# Designing a minibinder against an NTR domain-containing protein from Microcoleaceae

A surface that mixes exposed nonpolar groups with flexible positive charges poses a double problem: a binder must cover the former without burying the latter unpaired. The site on this NTR domain-containing protein from Microcoleaceae is such a surface, with a loop methionine near strands that carry arginines. The starting design was a helical minibinder of 84 residues.

Target sequence: MPPTRPAYACSCVRQSVPNQALADATVVFSGQVTNIGQVKGRLNITFRVDEQWKGDSAQSLVIQTAATTAMCGYPFEVGQTYLVYANRRQGRLQTNQCSRTTLLSQAAEDLSVLSKDIPCKGWKAES

Starting binder sequence: DERRLYREFVEELARAYLAAKARNGSLSYDEFVRTIAPRVARRMSPRQAGSHLLSNANSPELIAAAFPGVWDDFFDAVDRLEAQ

Folding the sequences together gives this model.
């Protein structure tokens, strides 16, 4: 009888704390998923960016993740809003289940840390 | 060295996937990583590949734990091999 298991979680030893995750990431942002396309074993997740804490300012970003959770892909849903930590790998921005990427509604701890570490950008840029 | 052995392991995973996909066009990535990828890891055990981590890699989770980023490198290798 094969062993019964819950859905695979990647064997992530530990998630980084928010400050370390911010330091390691190429981009950190919140945004709503507007499209999910599949290219072979990867998904191209298109976000409308709402807020950004790291990376060049953008209105839209495409983040890749593996198409199956067995390969650590993050299961995004169209219309939902996420806090995303993404790293550039081989010229592509990607994220996975081992990152701190999560639903924005579940990211209060991260948002508290992120708001303290990033001054209001552009507030005094009216000169 | 370990870097060369890792690249060989990723290459073998990609070749095993493409060969299995050719035999079974309905093969999913999920099925591949659960059934075939662990066999590749066992085949490339420390006696063959010099890495003891592969001898205990009985699941996609354990393979990813041993080699963070392996599945992204796997996809890149599959893309490269298909372009040949």
């Amino acid at each position: 009888m094969p062993p019964t298991r819950p859905a695979y979680a990647c064997s992530c030893v530990r998630q980084s704390v928010p400050n370390q995750a911010l330091a390691d990431a190429t981009v950190v942002f919140s945004g709503q998923v507007t499209n999910i396309g599949q290219v072979k074993g990867r998904l191209n997740i298109t976000f409308r960016v709402d807020e950004q804490w790291k990376g060049d300012s953008a209105q839209s970003l495409v983040i890749q993740t593996a198409a199956t959770t067995a390969m650590c892909g993050y299961p995004f849903e169209v219309g939902q809003t996420y806090l995303v930590y993404a790293n550039r790998r081989q010229g592509r921005l990607q994220t996975n289940q081992c990152s701190r990427t999560t639903l924005l509604s579940q990211a209060a701890e991260d948002l508290s840390v992120l708001s303290k570490d990033i001054p209001c950008k552009g507030w005094k840029a009216e000169s | 060295d370990e870097r060369r052995l890792y690249r060989e392991f990723v290459e073998e995973l990609a070749r095993a996937y493409l060969a299995a996909k050719a035999r079974n066009g309905s093969l999913s990535y999920d099925e591949f990583v659960r059934t075939i990828a662990p066999r590749v890891a066992r085949r490339m055990s420390p006696r063959q590949a010099g890495s003891h981590l592969l001898s205990n890699a009985n699941s996609p989770e354990l393979i990813a734990a041993a080699f963070p980023g392996v599945w992204d490198d796997f996809f890149d290798a599959v893309d490269r091999l298909e372009a040949q």

All structures and outcomes here were predicted computationally, and none was tested at the bench.

In the starting model, the binder's Tyr29 and Val33 on helix 2, with Trp71, Phe74 and Phe75 on helix 4, gathered around the target's Met71. Acidic residues along helix 4 faced the target's Lys40, Arg42, Arg89 and Arg92. Each variant was made from, and compared with, the best design up to that point, called the parent sequence. Swaps always refer to binder residues.

## Variant 1: Glu61Val/Phe74Val

Glu61Val/Phe74Val ranked lower than the starting design. Glu61, on helix 3, had only grazed the target's Ala9 and Ser11, while Phe74 had rested against target Met71. The variant could not be placed reliably on the target. Shrinking the ring to valine may have uncovered the methionine, but the effects of the two swaps could not be separated.

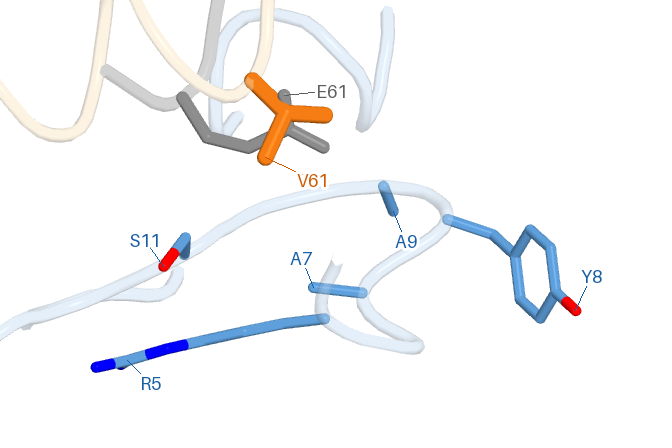
Glu61Val near the target's Tyr8, Ala9 and Ser11, with the old side chain in gray, the new one in orange and target residues in blue. Each close-up shows one of several predicted models, with close polar atoms joined by dashes; the text counts only contacts that most of the models share.

## Variant 2: Trp71Arg

Trp71Arg was expected to reduce affinity. The binder's tryptophan had lain against the target's Met71, and with arginine there the binding mode became uncertain. A broad indole ring suits a polarizable methionine side chain, whereas a charged guanidinium group probably made a poor cover for it.

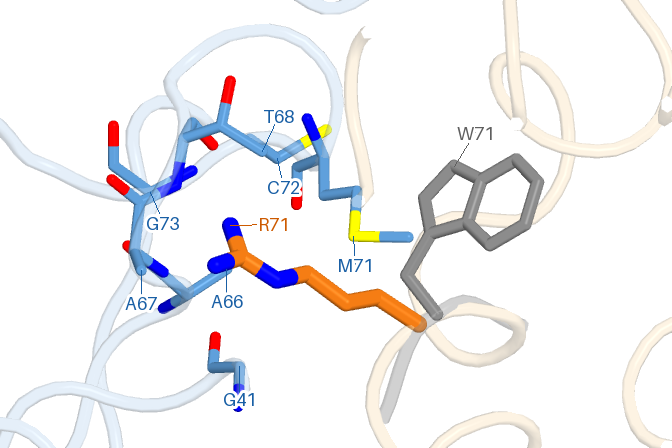
Trp71Arg laid onto the earlier design's pose, near target Ala66, Thr68 and Met71.

## Variant 3: Phe75His

With Phe75His, the design was expected to be a weaker binder. Phe75 had sat among the target's Gly41, Arg42, Ala66 and Met71, and no dependable pose emerged for its replacement. Histidine keeps a flat ring but adds nitrogens that need hydrogen-bond partners, which this largely nonpolar spot may not have supplied.

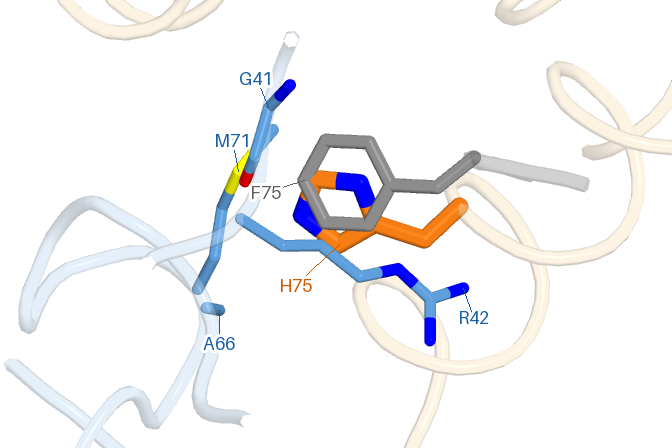
Phe75His with target Gly41, Arg42, Ala66 and Met71.

## Variant 4: Asp72Thr/Phe75Glu

The Asp72Thr/Phe75Glu variant ranked lower. Asp72, on helix 4, had touched the target's Arg89 and Gln94, and the new complex was too uncertain for its contacts to be read. Although target Arg42 was near position 75, burying a carboxylate beside Ala66 and Met71 was plausibly costly. The loss of charge at 72 may also have contributed.

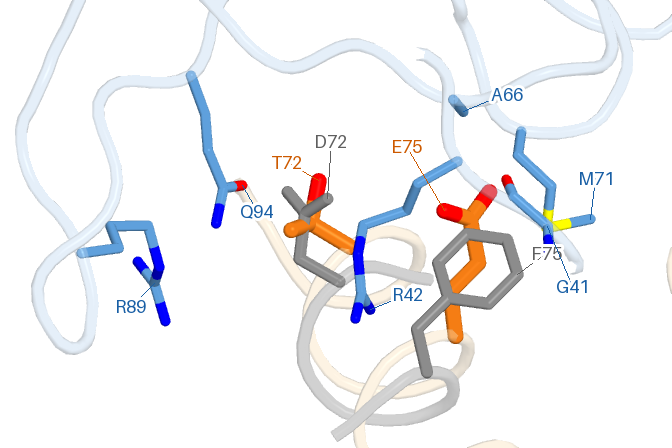
Asp72Thr/Phe75Glu among target Arg42, Ala66, Met71, Arg89 and Gln94.

## Variant 5: Asp76Gln

A reduction in affinity was expected from Asp76Gln. On helix 4, Asp76 had formed salt bridges with the target's Arg42 and Arg92 and touched Gln90. The glutamine variant found no convincing placement. An amide can hydrogen-bond to arginine but cannot balance its charge, suggesting that the negative charge mattered here.

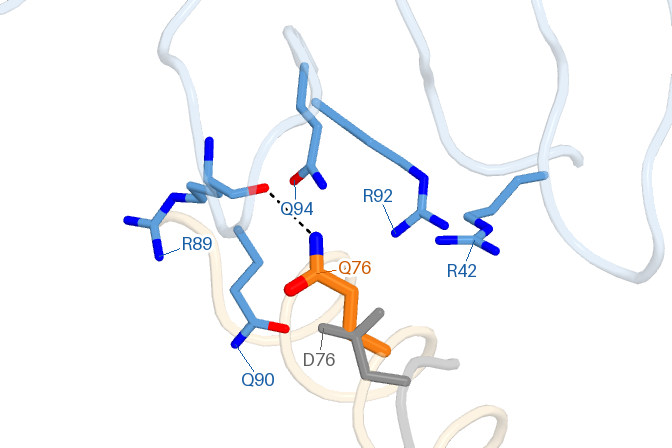
Asp76Gln facing target Arg42, Arg89, Gln90 and Arg92.

## Variant 6: Asp30Glu

Asp30Glu was expected to enhance affinity. Asp30, on helix 2, had hydrogen-bonded to the target's Thr68. Glutamate kept that bond and also settled against Thr68 and Ala70, so the extra methylene appeared to add contact with the loop while preserving the polar anchor. This variant became the parent sequence.

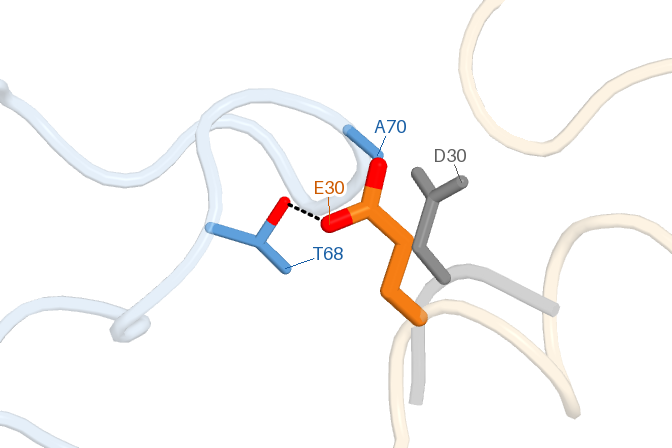
Asp30Glu beside target Thr68 and Ala70.

## Variant 7: Ala65Arg

Ala65Arg ranked about level with the parent sequence. The helix 3 alanine had made only glancing contact with the target's Ser11 and Val13, and arginine formed a hydrogen bond to Ser11. Such a bond may barely repay the cost of displacing water and ordering a long side chain. Ala65 was retained.

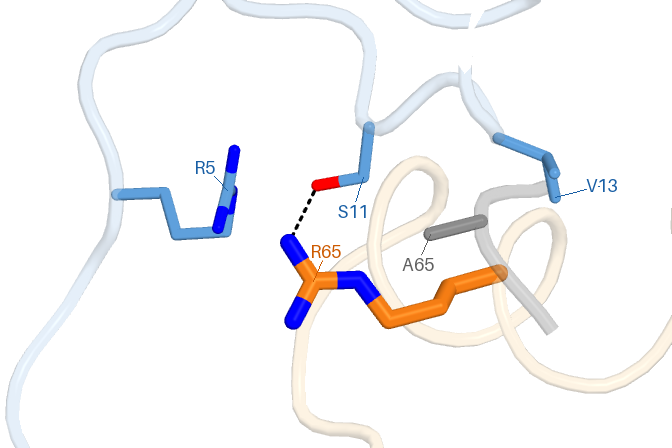
Ala65Arg near target Arg5, Ser11 and Val13.

## Variant 8: Glu30Gln/Phe74Glu

Glu30Gln/Phe74Glu was expected to be a far weaker binder. Glu30 had engaged the target's Thr68 and Ala70, and Phe74 had bordered target Met71; the variant had no well-defined pose. Placing a charge against methionine seemed the harsher change, but neutralizing position 30 could have shared the blame.

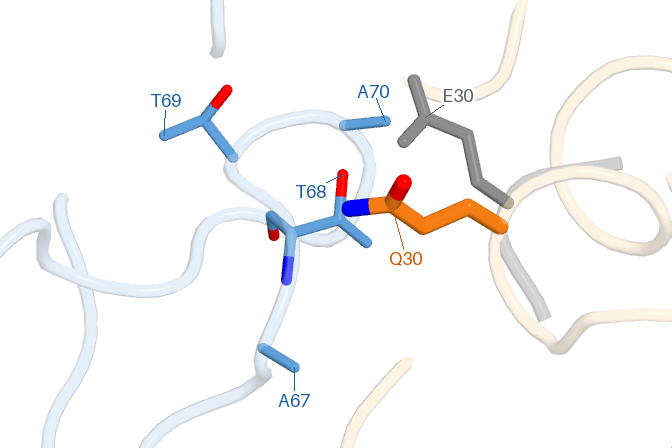
Glu30Gln laid onto the earlier design's pose, beside target Thr68, Thr69 and Ala70.

## Variant 9: Asp72Gly/Phe74Leu

Asp72Gly/Phe74Leu ranked far lower, and its position on the target was unresolved. Glycine removed the side chain that had met the target's Arg89 and Gln94, and may have loosened helix 4. Leucine stayed nonpolar but offered target Met71 a different shape from the phenyl ring. Either swap could have caused the decline.

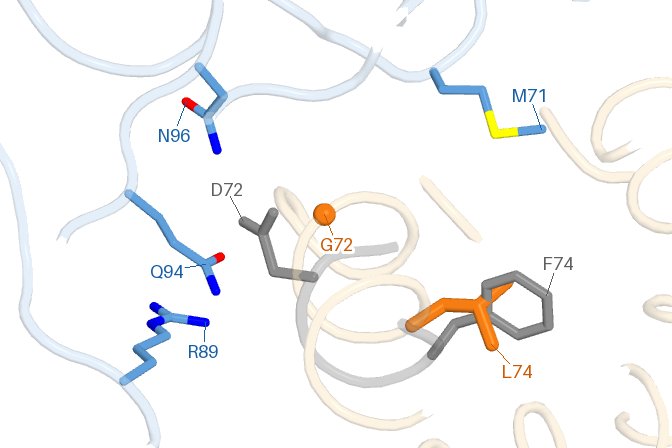
Asp72Gly/Phe74Leu with target Met71, Arg89, Gln94 and Asn96.

## Variant 10: Asp72His

On its own, Asp72His was expected to reduce affinity sharply. Aspartate's contacts with the target's Arg89 and Gln94 gave way to an unreliable pose. Threonine and glycine had also appeared here in lower-ranked variants, though with other swaps. All three lack a negative charge, suggesting that a small acid suited the space beside the arginine.

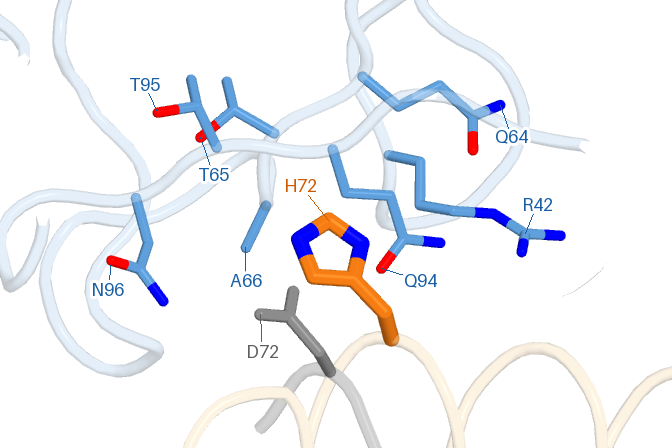
Asp72His near target Arg42, Gln94 and Asn96.

## Variant 11: Glu61Asp

Glu61Asp ranked higher. In the parent sequence, Glu61 had leaned on the target's Tyr8 and Cys10, whereas the shorter aspartate hydrogen-bonded to Ser11. Elsewhere, the binder's Tyr29 traded contact with target Lys40 for Met71, Ala65 met target Cys12, and Pro60 left target Ala70. The gain could have come from the new bond or from this wider resettling. Asp61 was carried forward.

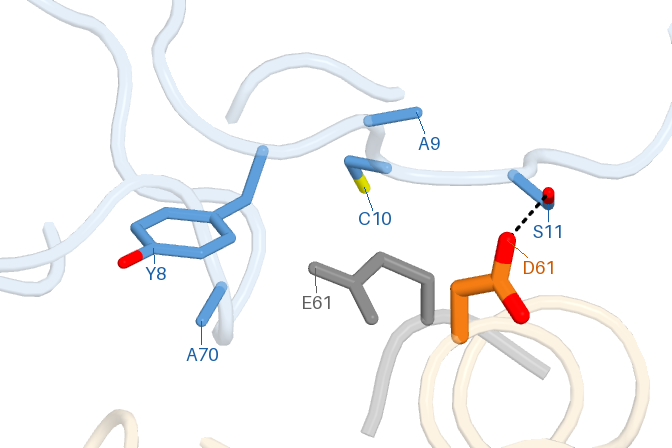
Glu61Asp alongside target Tyr8, Cys10 and Ser11.

## Variant 12: Glu30Trp/Asp73Trp

A much weaker binder was expected from Glu30Trp/Asp73Trp. Glu30 had hydrogen-bonded to the target's Thr68 and touched Tyr8 and Ala70, while Asp73 on helix 4 had formed a salt bridge with target Arg89. No trustworthy arrangement emerged for the variant. Bulky indoles could replace neither carboxylate chemically and may have crowded the interface, though their separate effects were unknown.

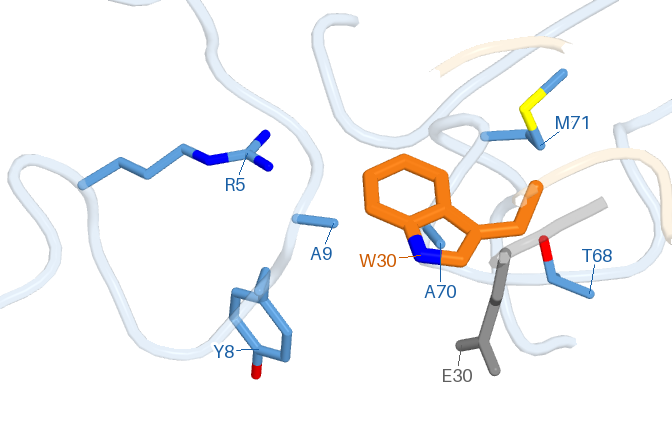
Glu30Trp near target Tyr8, Thr68 and Ala70.

## Variant 13: Phe75Ala

Phe75Ala ranked far below the parent sequence. Alanine still touched the target's Arg42 but no longer reached Gly41, Ala66 or Met71, and the binder's Ala65 lost contact with target Cys12. A methyl group probably left the space underfilled. Together with the histidine result, this suggested that position 75 needed both bulk and nonpolar character.

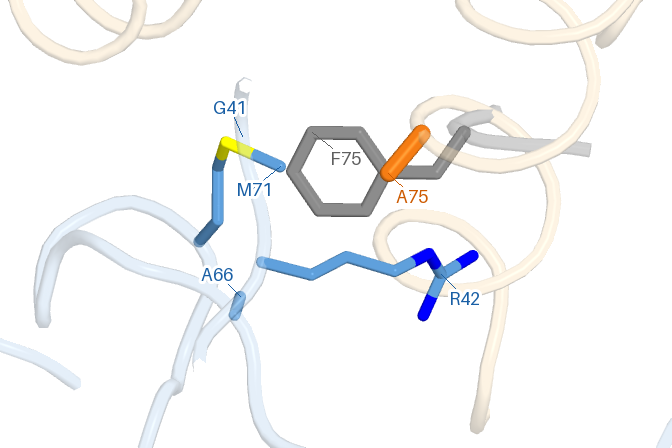
Phe75Ala with target Gly41, Arg42, Ala66 and Met71.

## Variant 14: Tyr6Arg/Phe75Leu

Tyr6Arg/Phe75Leu was expected to be a stronger binder. Position 6, on helix 1, had no persistent target contact before or after. Leu75 kept the ring's contacts with the target's Gly41, Arg42, Ala66 and Met71, and the binder's Val33 gained target Ala70. Meanwhile, Ala65 lost target Cys12, the Asp72 backbone lost a hydrogen bond to target Arg42, and Asp79 lost its salt bridge to target Lys40.

Leucine evidently could fill this space without being aromatic. However, an indirect effect of Arg6 on the fold or overall charge could not be excluded, so neither swap earned sole credit. Both entered the parent sequence.

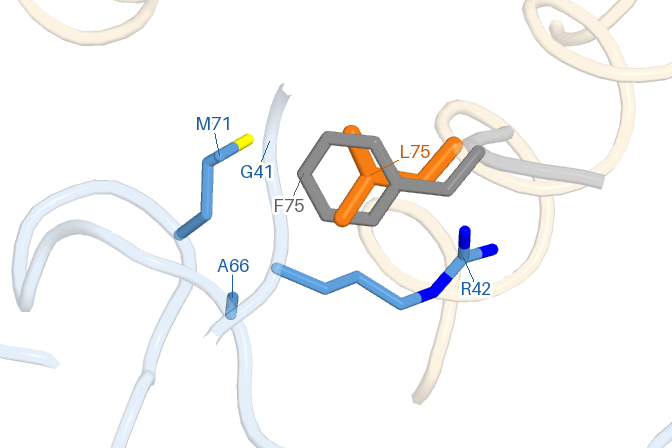
Phe75Leu among target Gly41, Arg42, Ala66 and Met71.

## Variant 15: Tyr29Met/Leu75Phe

Tyr29Met/Leu75Phe was expected to reduce affinity greatly. Met29 touched the target's Gly41 and Met71 as tyrosine had, and Phe75 had the same neighbors as leucine. The binder's Pro60 gained target Ala70, but Val33 lost it, and Asp76 lost its salt bridge with target Arg42. That broken pairing, or the replacement of a rigid ring with a flexible chain at 29, may have mattered. The contacts did not reveal which swap was responsible.

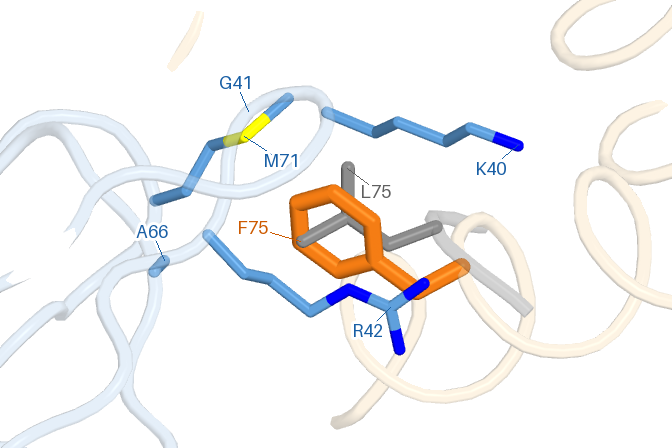
Leu75Phe near target Gly41, Arg42, Ala66 and Met71.

## Variant 16: Asp79Glu

Expected affinity was essentially unchanged by Asp79Glu. Asp79, on helix 4, had paired with the target's Arg42, and the longer glutamate reached Arg92 as well. Water screens exposed salt bridges, which may explain why the added pairing brought no clear benefit. The parent sequence kept Asp79.

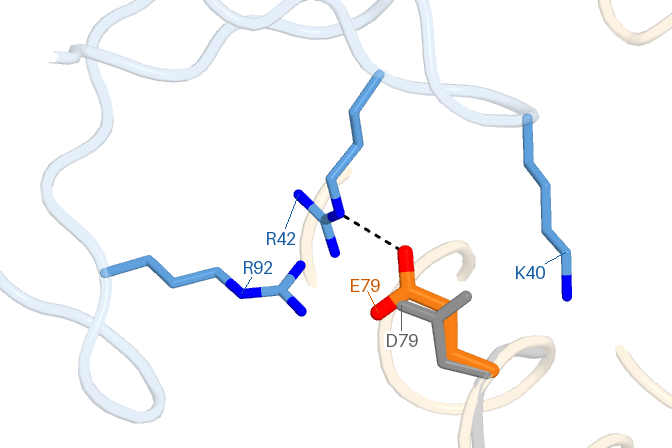
Asp79Glu facing target Lys40, Arg42 and Arg92.

## Variant 17: Asp61Glu

Asp61Glu ranked higher and was kept. Asp61 had by now been touching the target's Ser11 without a hydrogen bond. Glutamate only brushed Ala9, Cys10 and Ser11, while the binder's neighboring Pro60 regained target Ala70. This reversed the swap in variant 11, but in a binder now carrying Arg6 and Leu75. The preferred length thus seemed to depend on the rest of the design, and the local contacts explained little.

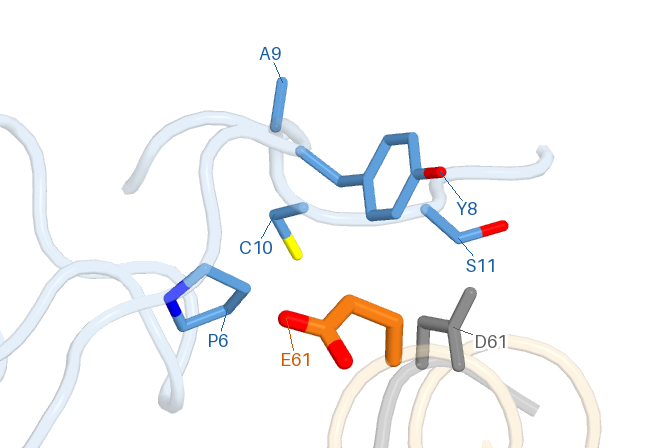
Asp61Glu beside target Ala9, Cys10 and Ser11.

## The final design

Variant 17 was the best overall. It ranked far higher than the starting design, had a confidently predicted interface, and differed from the start by Tyr6Arg/Asp30Glu/Phe75Leu.

Final binder sequence: DERRLRREFVEELARAYLAAKARNGSLSYEEFVRTIAPRVARRMSPRQAGSHLLSNANSPELIAAAFPGVWDDFLDAVDRLEAQ

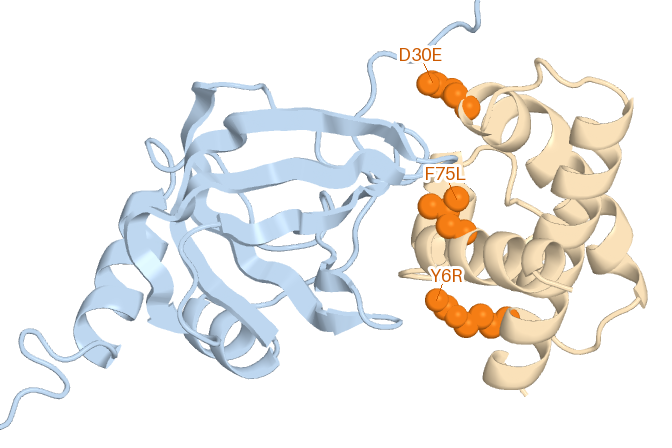
The whole final complex, with the target in pale blue, the binder in pale orange and side chains that differ from the start as orange spheres.

## What this target wants from a binder

The predictions favored a nonpolar enclosure for the target's Met71, formed by the binder's Tyr29, Val33, Trp71, Phe74 and Leu75. Position 75, which also met target Gly41, Arg42 and Ala66, called for a sizeable hydrophobic side chain, with leucine in the best design. Aromatic residues were favored at 29, 71 and 74, although only 71 was changed alone.

Around this core, the predictions favored acids. Glu30 hydrogen-bonded to target Thr68 and lay against Ala70, which Pro60 also touched. On helix 4, Asp72 touched target Arg89 and hydrogen-bonded to Asn96. Salt bridges linked Asp73 to target Arg89, Asp76 to Arg42 and Arg89, Asp79 to Arg42, and Glu82 to Lys40. Either acid served at 79, while the better acid at 61 depended on context.

The predictions argued against putting polar or charged groups in the methionine enclosure, shrinking position 75 to alanine, or giving up the acids at 72 and 76. An extra polar contact at position 65 or 79 was not enough to improve the ranking.